Binder variants against RNA polymerase III subunit RPC9

The target is DNA-directed RNA polymerase III subunit RPC9 from Mesangiospermae.

Target sequence: MKIKNANDGAMTNFEVLSFLQSRGASKEVAATVAPSEYKVFQYLVDTAANKQTKESVSDLLGKVKKYDLAKAEVLNIINLSPTLPVGIYTIVEKCDARLGEDGAQELADIVAEVSPPPEQPRSEEGLPQANDV

Starting binder sequence: GPELFALIRANLTEPPEEKGNSFFSRLDRYAKSAQEAKDIIEREFPDADVVILEDEPDYAILGAGFDSQAAAMNFNRRLLQ

Folding the sequences together gives this model.
């Protein structure tokens, strides 16, 4: 069972990173995958995908189900993991009309809640994360 | 730096009846190989950097990288319309 399909044929960045890791890609080992595959791994390893688990993605999906988001909006939320309302506004079309005045903040809070364990608070000075928007 | 925000599993077997004209429906309908899927994506999104990640007889996995987060998000919207 090499592929799980949470969307009709589209894969999350987490699923693809997991796939590449299962084929032996790592920061230390490039020789077990093709050069183009290693390039994809290098892009993904520094994104939110590397902080996700099957459990955290499943939890996010459950918590956002009530917002009746489009499939692409859900996919983009998973992949980008926006923790600020501005990130949500760029993903969700007509966000205020569809989700109300507080919806963007609520979604951002959900994403922050399901992120990998928040062992350190997000620092304003050290924000080199790929999910900055 | 470029970001890779969109990944596609293309079905290379004859699909069941497909609805609509979404990009994903067209991809599933017309792609008979990983290379054909890549060609279709590149034609629709000329600035995509498309990579074949898995090339199997009955499916392919492709990645589409873009130079901006906005372009990658737009790709996902069109893919899943």
């Amino acid at each position: 069972m090499k592929i799980k399909n949470a969307n009709d044929g589209a894969m999350t960045n987490f699923e693809v990173l997991s796939f590449l890791q299962s084929r032996g890609a790592s920061k230390e080992v490039a020789a077990t995958v093709a050069p183009s595959e290693y390039k994809v791994f290098q892009y993904l390893v520094d994104t939110a995908a590397n902080k996700q688990t099957k459990e955290s993605v499943s939890d996010l999906l459950g918590k956002v189900k009530k917002y009746d988001l489009a499939k692409a909006e859900v996919l983009n939320i998973i992949n980008l993991s926006p923790t600020l309302p501005v990130g949500i506004y760029t993903i969700v079309e007509k966000c205020d009309a569809r989700l109300g005045e507080d919806g963007a903040q609520e979604l951002a809070d959900i994403v922050a809640e399901v992120s990998p364990p928040p062992e350190q608070p997000r620092s304003e000075e050290g924000l080199p994360q790929a999910n900055d928007v | 730096g470029p970001e890779l925000f969109a990944l596609i599993r293309a079905n290379l077997t004859e699909p069941p009846e497909e609805k609509g004209n979404s990009f994903f429906s067209r991809l599933d309908r017309y792609a008979k190989s990983a290379q054909e899927a890549k060609d279709i994506i590149e034609r629709e999104f000329p600035d995509a950097d498309v990579v074949i990640l898995e090339d199997e007889p009955d499916y392919a996995i492709l990645g589409a990288g873009f130079d901006s987060q906005a372009a990658a998000m737009n790709f996902n919207r069109r893919l899943l319309q």

All structures and binding effects here are computed rather than measured, and may be mistaken.

Step 1. The Leu79 to Ile variant is predicted to be a far stronger binder than the starting design. In binder helix 3, either side chain only grazes target Ala10. Elsewhere, binder Asp49 loses its salt bridge to target Lys39, and binder Met73 loses contact with target Thr90 and Ile91. These contacts do not explain the gain. The variant becomes the running best.

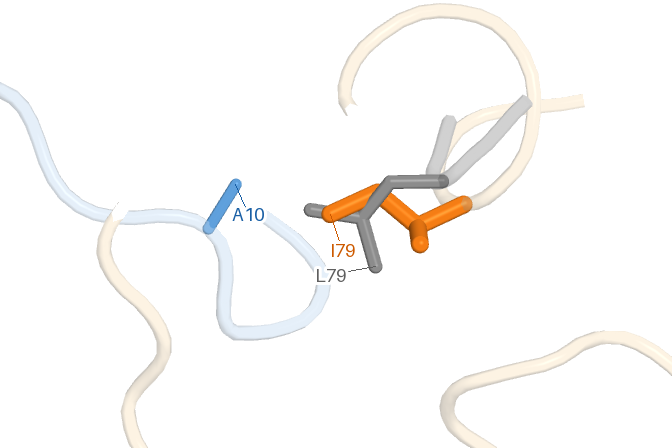
Leu79 to Ile beside target Ala10, with the old side chain gray, the new one orange and the target residue blue. Throughout, dashed lines are the polar contacts of just the one model drawn; some don't hold up in repeat predictions, and the text doesn't count them.

Step 2. The computed verdict on Phe24 to Leu is reduced binding. From binder helix 1, the phenylalanine lies against target loop residues Asp8, Gly9 and Ala10, while leucine reaches only Gly9. A broad, flat ring probably covers this stretch better, since glycine leaves the backbone exposed. Phe24 stays.

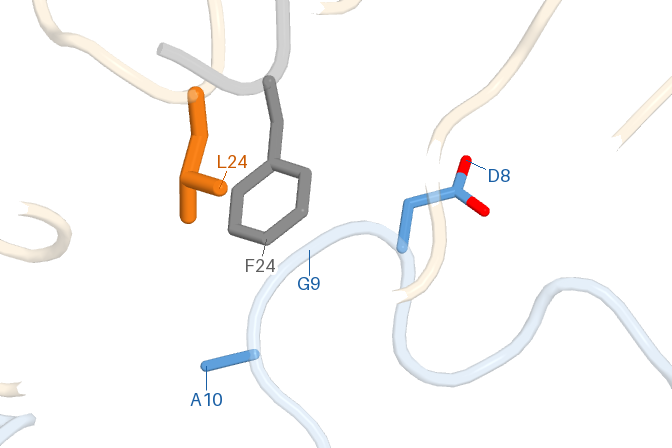
Phe24 to Leu, with target Asp8, Gly9 and Ala10.

Step 3. As I read the prediction, Gln69 to Arg is a loss for binding. Both residues rest against target Leu80 from binder helix 3, and binder Met73 even regains target Ile91. A charged group may be less welcome beside that leucine, but the contacts offer no clear cause. Gln69 stays.

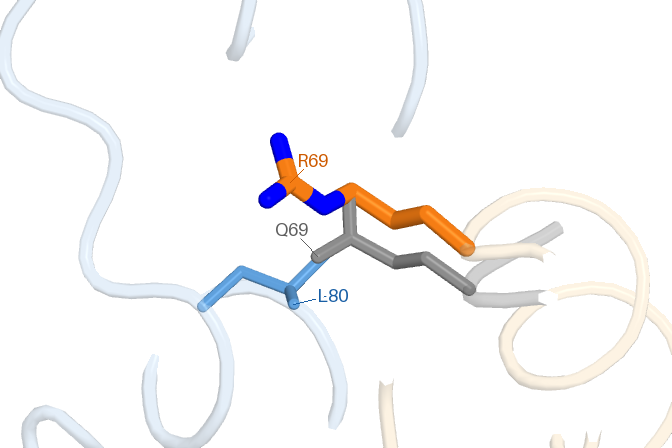
Gln69 to Arg, with target Leu80.

Step 4. The modelled effect of binder Leu80 to Asn is greatly reduced target engagement. This helix 3 leucine nestles among target Ala10, Lys71, Ala72 and Leu75, spanning a loop and a helix. The variant cannot be placed reliably, so its contacts are unknown. A polar amide is probably a poor substitute in this largely nonpolar site, and the edit is dropped.

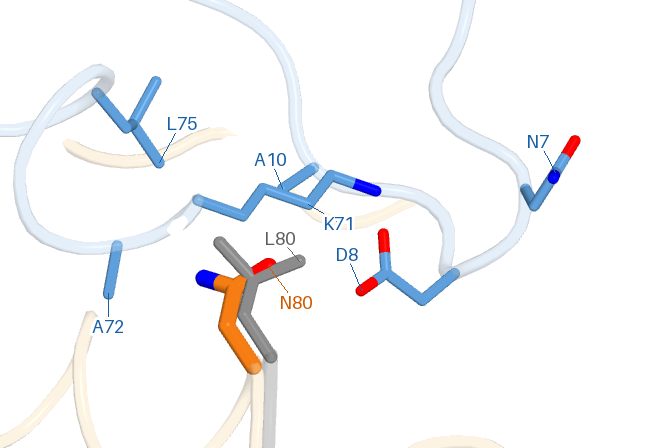
Binder Leu80 to Asn, with target residues including Ala10, Lys71, Ala72 and Leu75.

Step 5. After Glu3 to Met, the binder is expected to bind as before. Both side chains, in binder strand 1, merely brush target Tyr43, which may be why trading charge for hydrophobicity matters little. Glu3 stays.

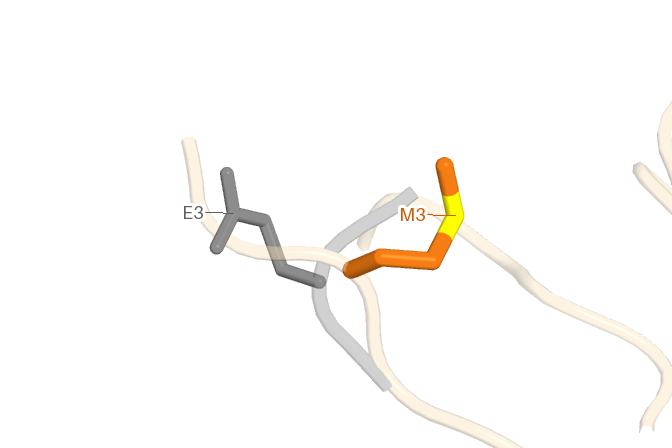
Glu3 to Met, with no target residue near enough to draw.

Step 6. The Glu54 to Trp variant is a stronger predicted binder than the running best. In binder strand 2, glutamate touches target Phe19 and forms a salt bridge with target Arg23, but also sits near the like charge of target Glu37. Tryptophan lies against the same Phe19 and Arg23 without that repulsion. Binder Phe5 also gains a backbone hydrogen bond to target Tyr43, and binder Leu80 reaches target Asn7. Removing the acid may matter more than adding the ring. The edit is carried forward.

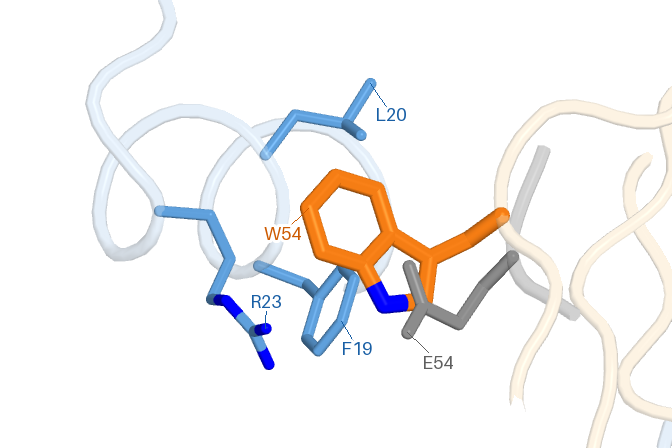
Glu54 to Trp, with target Phe19, Leu20 and Arg23.

Step 7. The verdict on Leu7 to Phe is essentially unchanged predicted binding. This binder strand 1 position keeps its backbone pairing with target Met11 and its contacts with target Asn13 and Val16, while the ring adds target Val40 and Leu44. However, the contacts just gained by binder Phe5 and Leu80 disappear, perhaps cancelling the benefit. Leu7 stays.

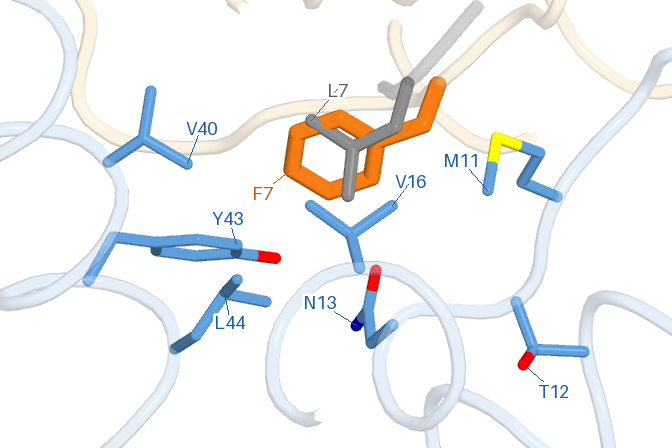
Leu7 to Phe, with target residues including Met11, Asn13, Val16, Val40 and Leu44.

Step 8. The way I see it, Ile52 to Arg is a non-event for predicted binding. Either residue in binder strand 2 only skims target Glu37, and arginine forms no salt bridge with it. Binder Val51 picks up a contact with that glutamate, to no evident benefit. Ile52 stays.

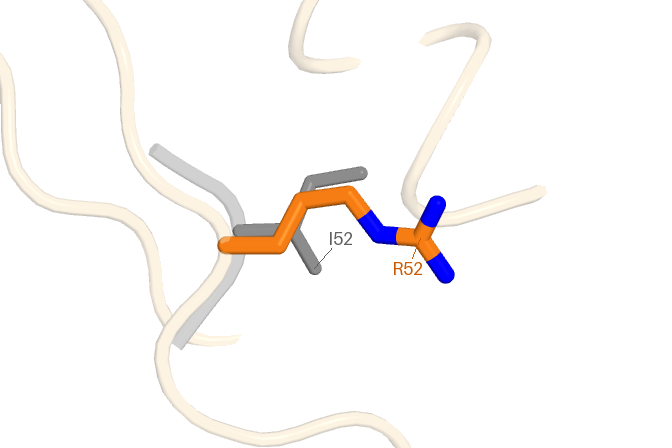
Ile52 to Arg, with no target residue close enough to show.

Step 9. The computed effect of Leu4 to Tyr is improved target engagement relative to the running best. Both residues lean on target Tyr43 from binder strand 1. With no new partner to explain the gain, one plausible inference is that two aromatic rings fit together better than a ring and a leucine. The edit is carried forward.

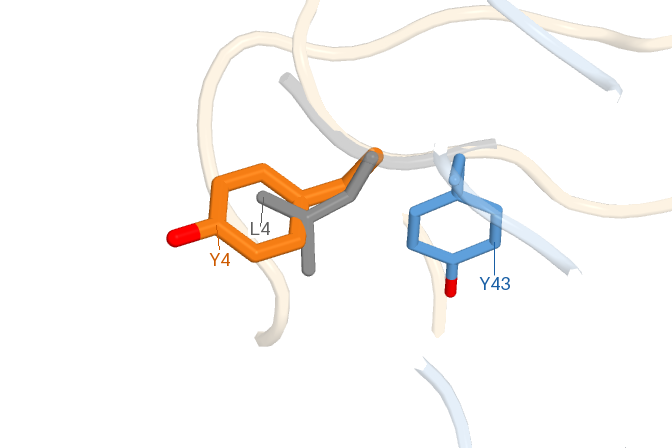
Leu4 to Tyr, with target Tyr43.

Step 10. After Trp54 to Ala, the binder is predicted to bind about as tightly as before. Alanine in binder strand 2 keeps the contact with target Phe19 and gives up target Arg23. That so small a residue suffices suggests the gain in step 6 comes mainly from removing the glutamate. The running best keeps Trp54.

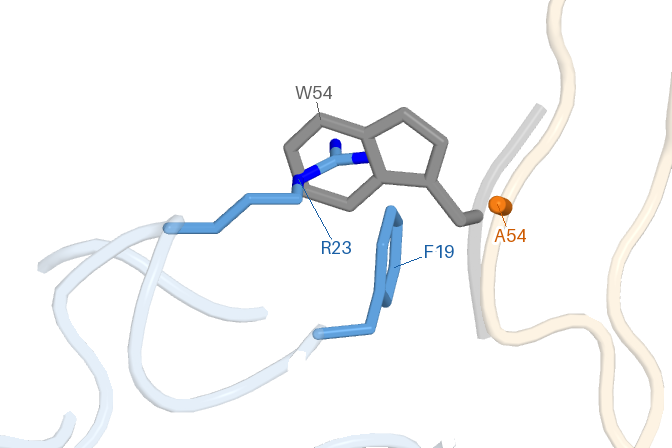
Trp54 to Ala, with target Phe19 and Arg23.

Step 11. The Pro2 to Glu variant is hardly different from the running best in modelled binding. In this binder loop, a backbone hydrogen bond to target Lys39 gives way to a salt bridge with the same lysine, apparently an even trade. Pro2 stays.

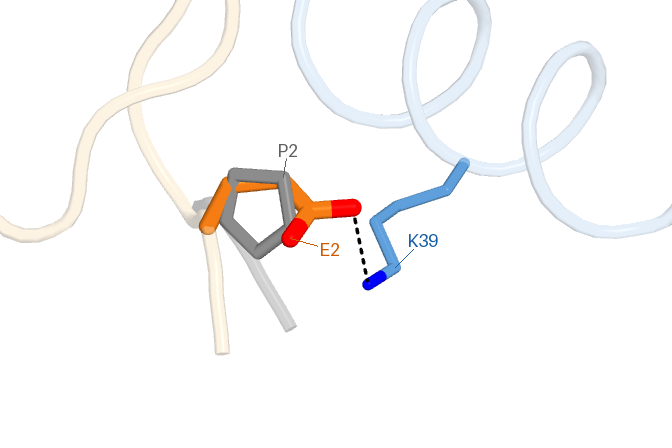
Pro2 to Glu, with target Lys39.

Step 12. The predicted verdict on Ser25 to Thr is much the same binding. Neither residue makes a lasting contact with the target from binder helix 1, so the extra methyl group presumably has nothing to engage. Ser25 stays.

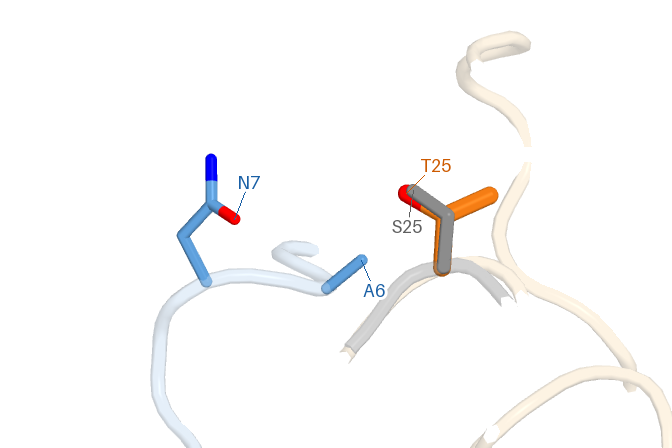
Ser25 to Thr, with target Ala6 and Asn7.

Step 13. To my eye, Leu53 to Arg is a large loss for predicted binding. Leucine in binder strand 2 sits against target Val40. Arginine instead meets target Phe19 and forms a salt bridge with target Glu37, while approaching the positive charge of target Arg23. The binder shifts: its Phe5 loses target Lys39 and its Leu7 loses target Asn13 and Leu44, although its Leu80 gains target Leu75. The salt bridge probably cannot repay the repulsion and the lost nonpolar packing. Leu53 stays.

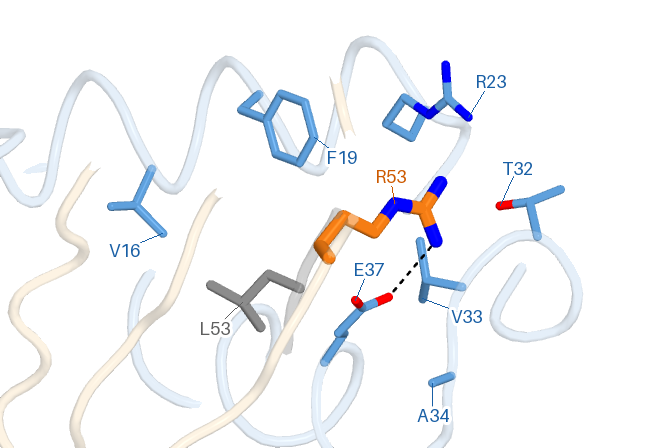
Leu53 to Arg, with target residues including Phe19, Arg23 and Glu37.

Step 14. With Ile52 to Thr, computed target engagement is comparable to the running best. Like isoleucine and arginine, threonine makes only glancing contact with target Glu37, so this binder strand 2 position seems to contribute little. Ile52 stays.

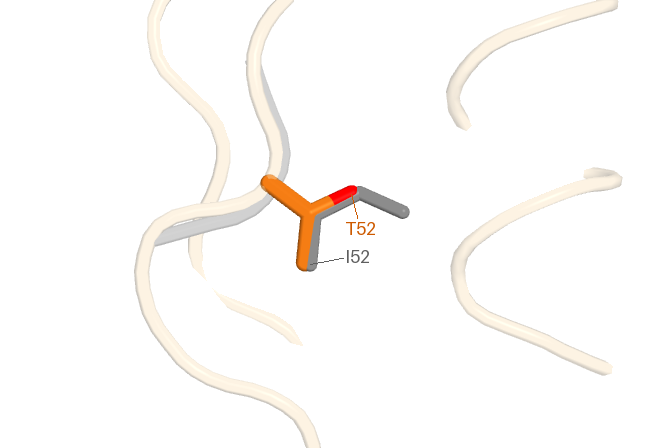
Ile52 to Thr, with no target residue within drawing range.

Step 15. After Phe24 to Pro, the binder is expected to bind more loosely. The ring's contacts with target Asp8, Gly9 and Ala10 vanish, and proline makes no stable replacement. Binder Ile61 also loses target Val16, and binder Arg77 loses its hydrogen bond to the backbone of target Ile91. New contacts from binder Pro2 to target Lys39 and binder Leu80 to target Leu75 do not appear to compensate. As with leucine, uncovering the target loop is the likely cost, and proline may also strain binder helix 1. Phe24 stays.

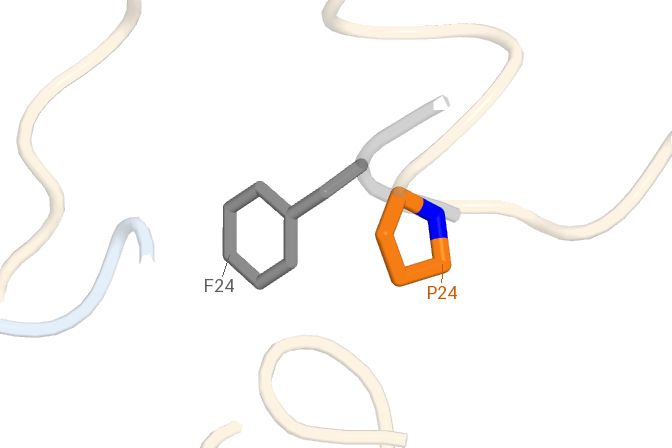
Phe24 to Pro, with the old binder laid onto the new pose and no target residue near enough to draw.

Step 16. The Met73 to Phe variant is predicted to bind about as well as the running best. In binder helix 3, both residues make a backbone hydrogen bond to target Asn76 and press against target Asn76, Leu80 and Ile91, so either hydrophobic side chain seems to serve. Binder Phe5 loses target Lys39 and binder Gln69 loses target Leu80, at no evident cost. Met73 stays.

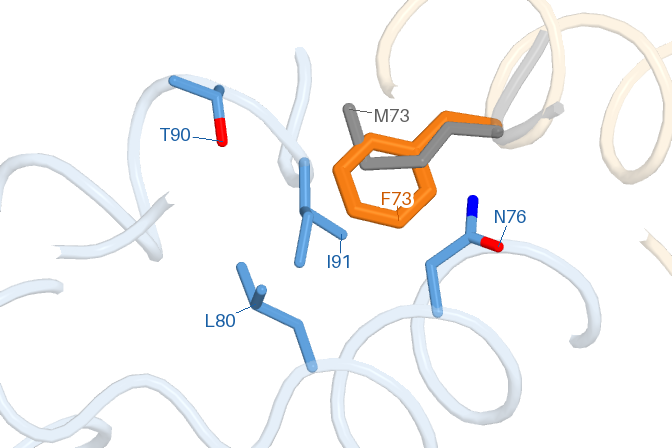
Met73 to Phe, with target Asn76, Leu80, Thr90 and Ile91.

The best design of the series combines Leu4 to Tyr, Glu54 to Trp and Leu79 to Ile. It is predicted to bind far better than the start, and its interface is modelled with confidence.

Final binder sequence: GPEYFALIRANLTEPPEEKGNSFFSRLDRYAKSAQEAKDIIEREFPDADVVILWDEPDYAILGAGFDSQAAAMNFNRRILQ

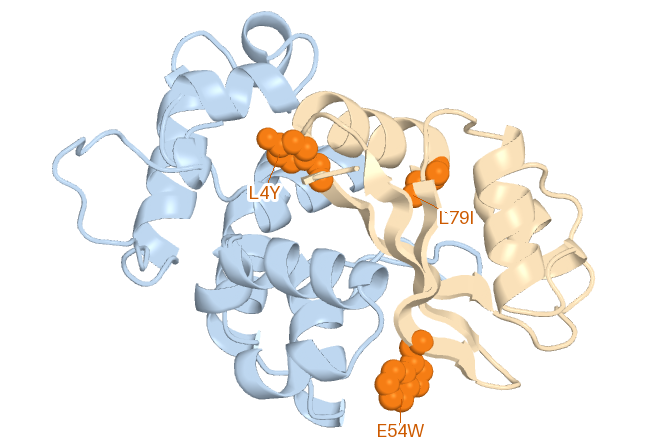
The whole final complex, with the target pale blue, the binder pale orange and the side chains that differ from the start as orange spheres.

The predictions favor a binder that pairs its strand 1 backbone, at Leu7 and Arg9, with target Met11 and Gly9, and surrounds that pairing with nonpolar contacts. The side chains with the clearest support are binder Leu80 between target Ala10 and Ala72, binder Leu53 against target Val40, and the ring of binder Phe24 over target Asp8 to Ala10. The predictions also prefer tyrosine to leucine at binder position 4, beside target Tyr43, and an uncharged residue, large or small, at binder position 54, beside target Phe19. Isoleucine is strongly preferred to leucine at binder position 79, for reasons the contacts leave open.

On the binder, leucine or phenylalanine serves at position 7 and methionine or phenylalanine at 73, while positions 2, 3, 25 and 52 are indifferent to the edits tried. The predictions disfavor polar or charged replacements such as asparagine at 80 and arginine at 53, along with glutamate at 54, arginine at 69 and loss of the ring at 24.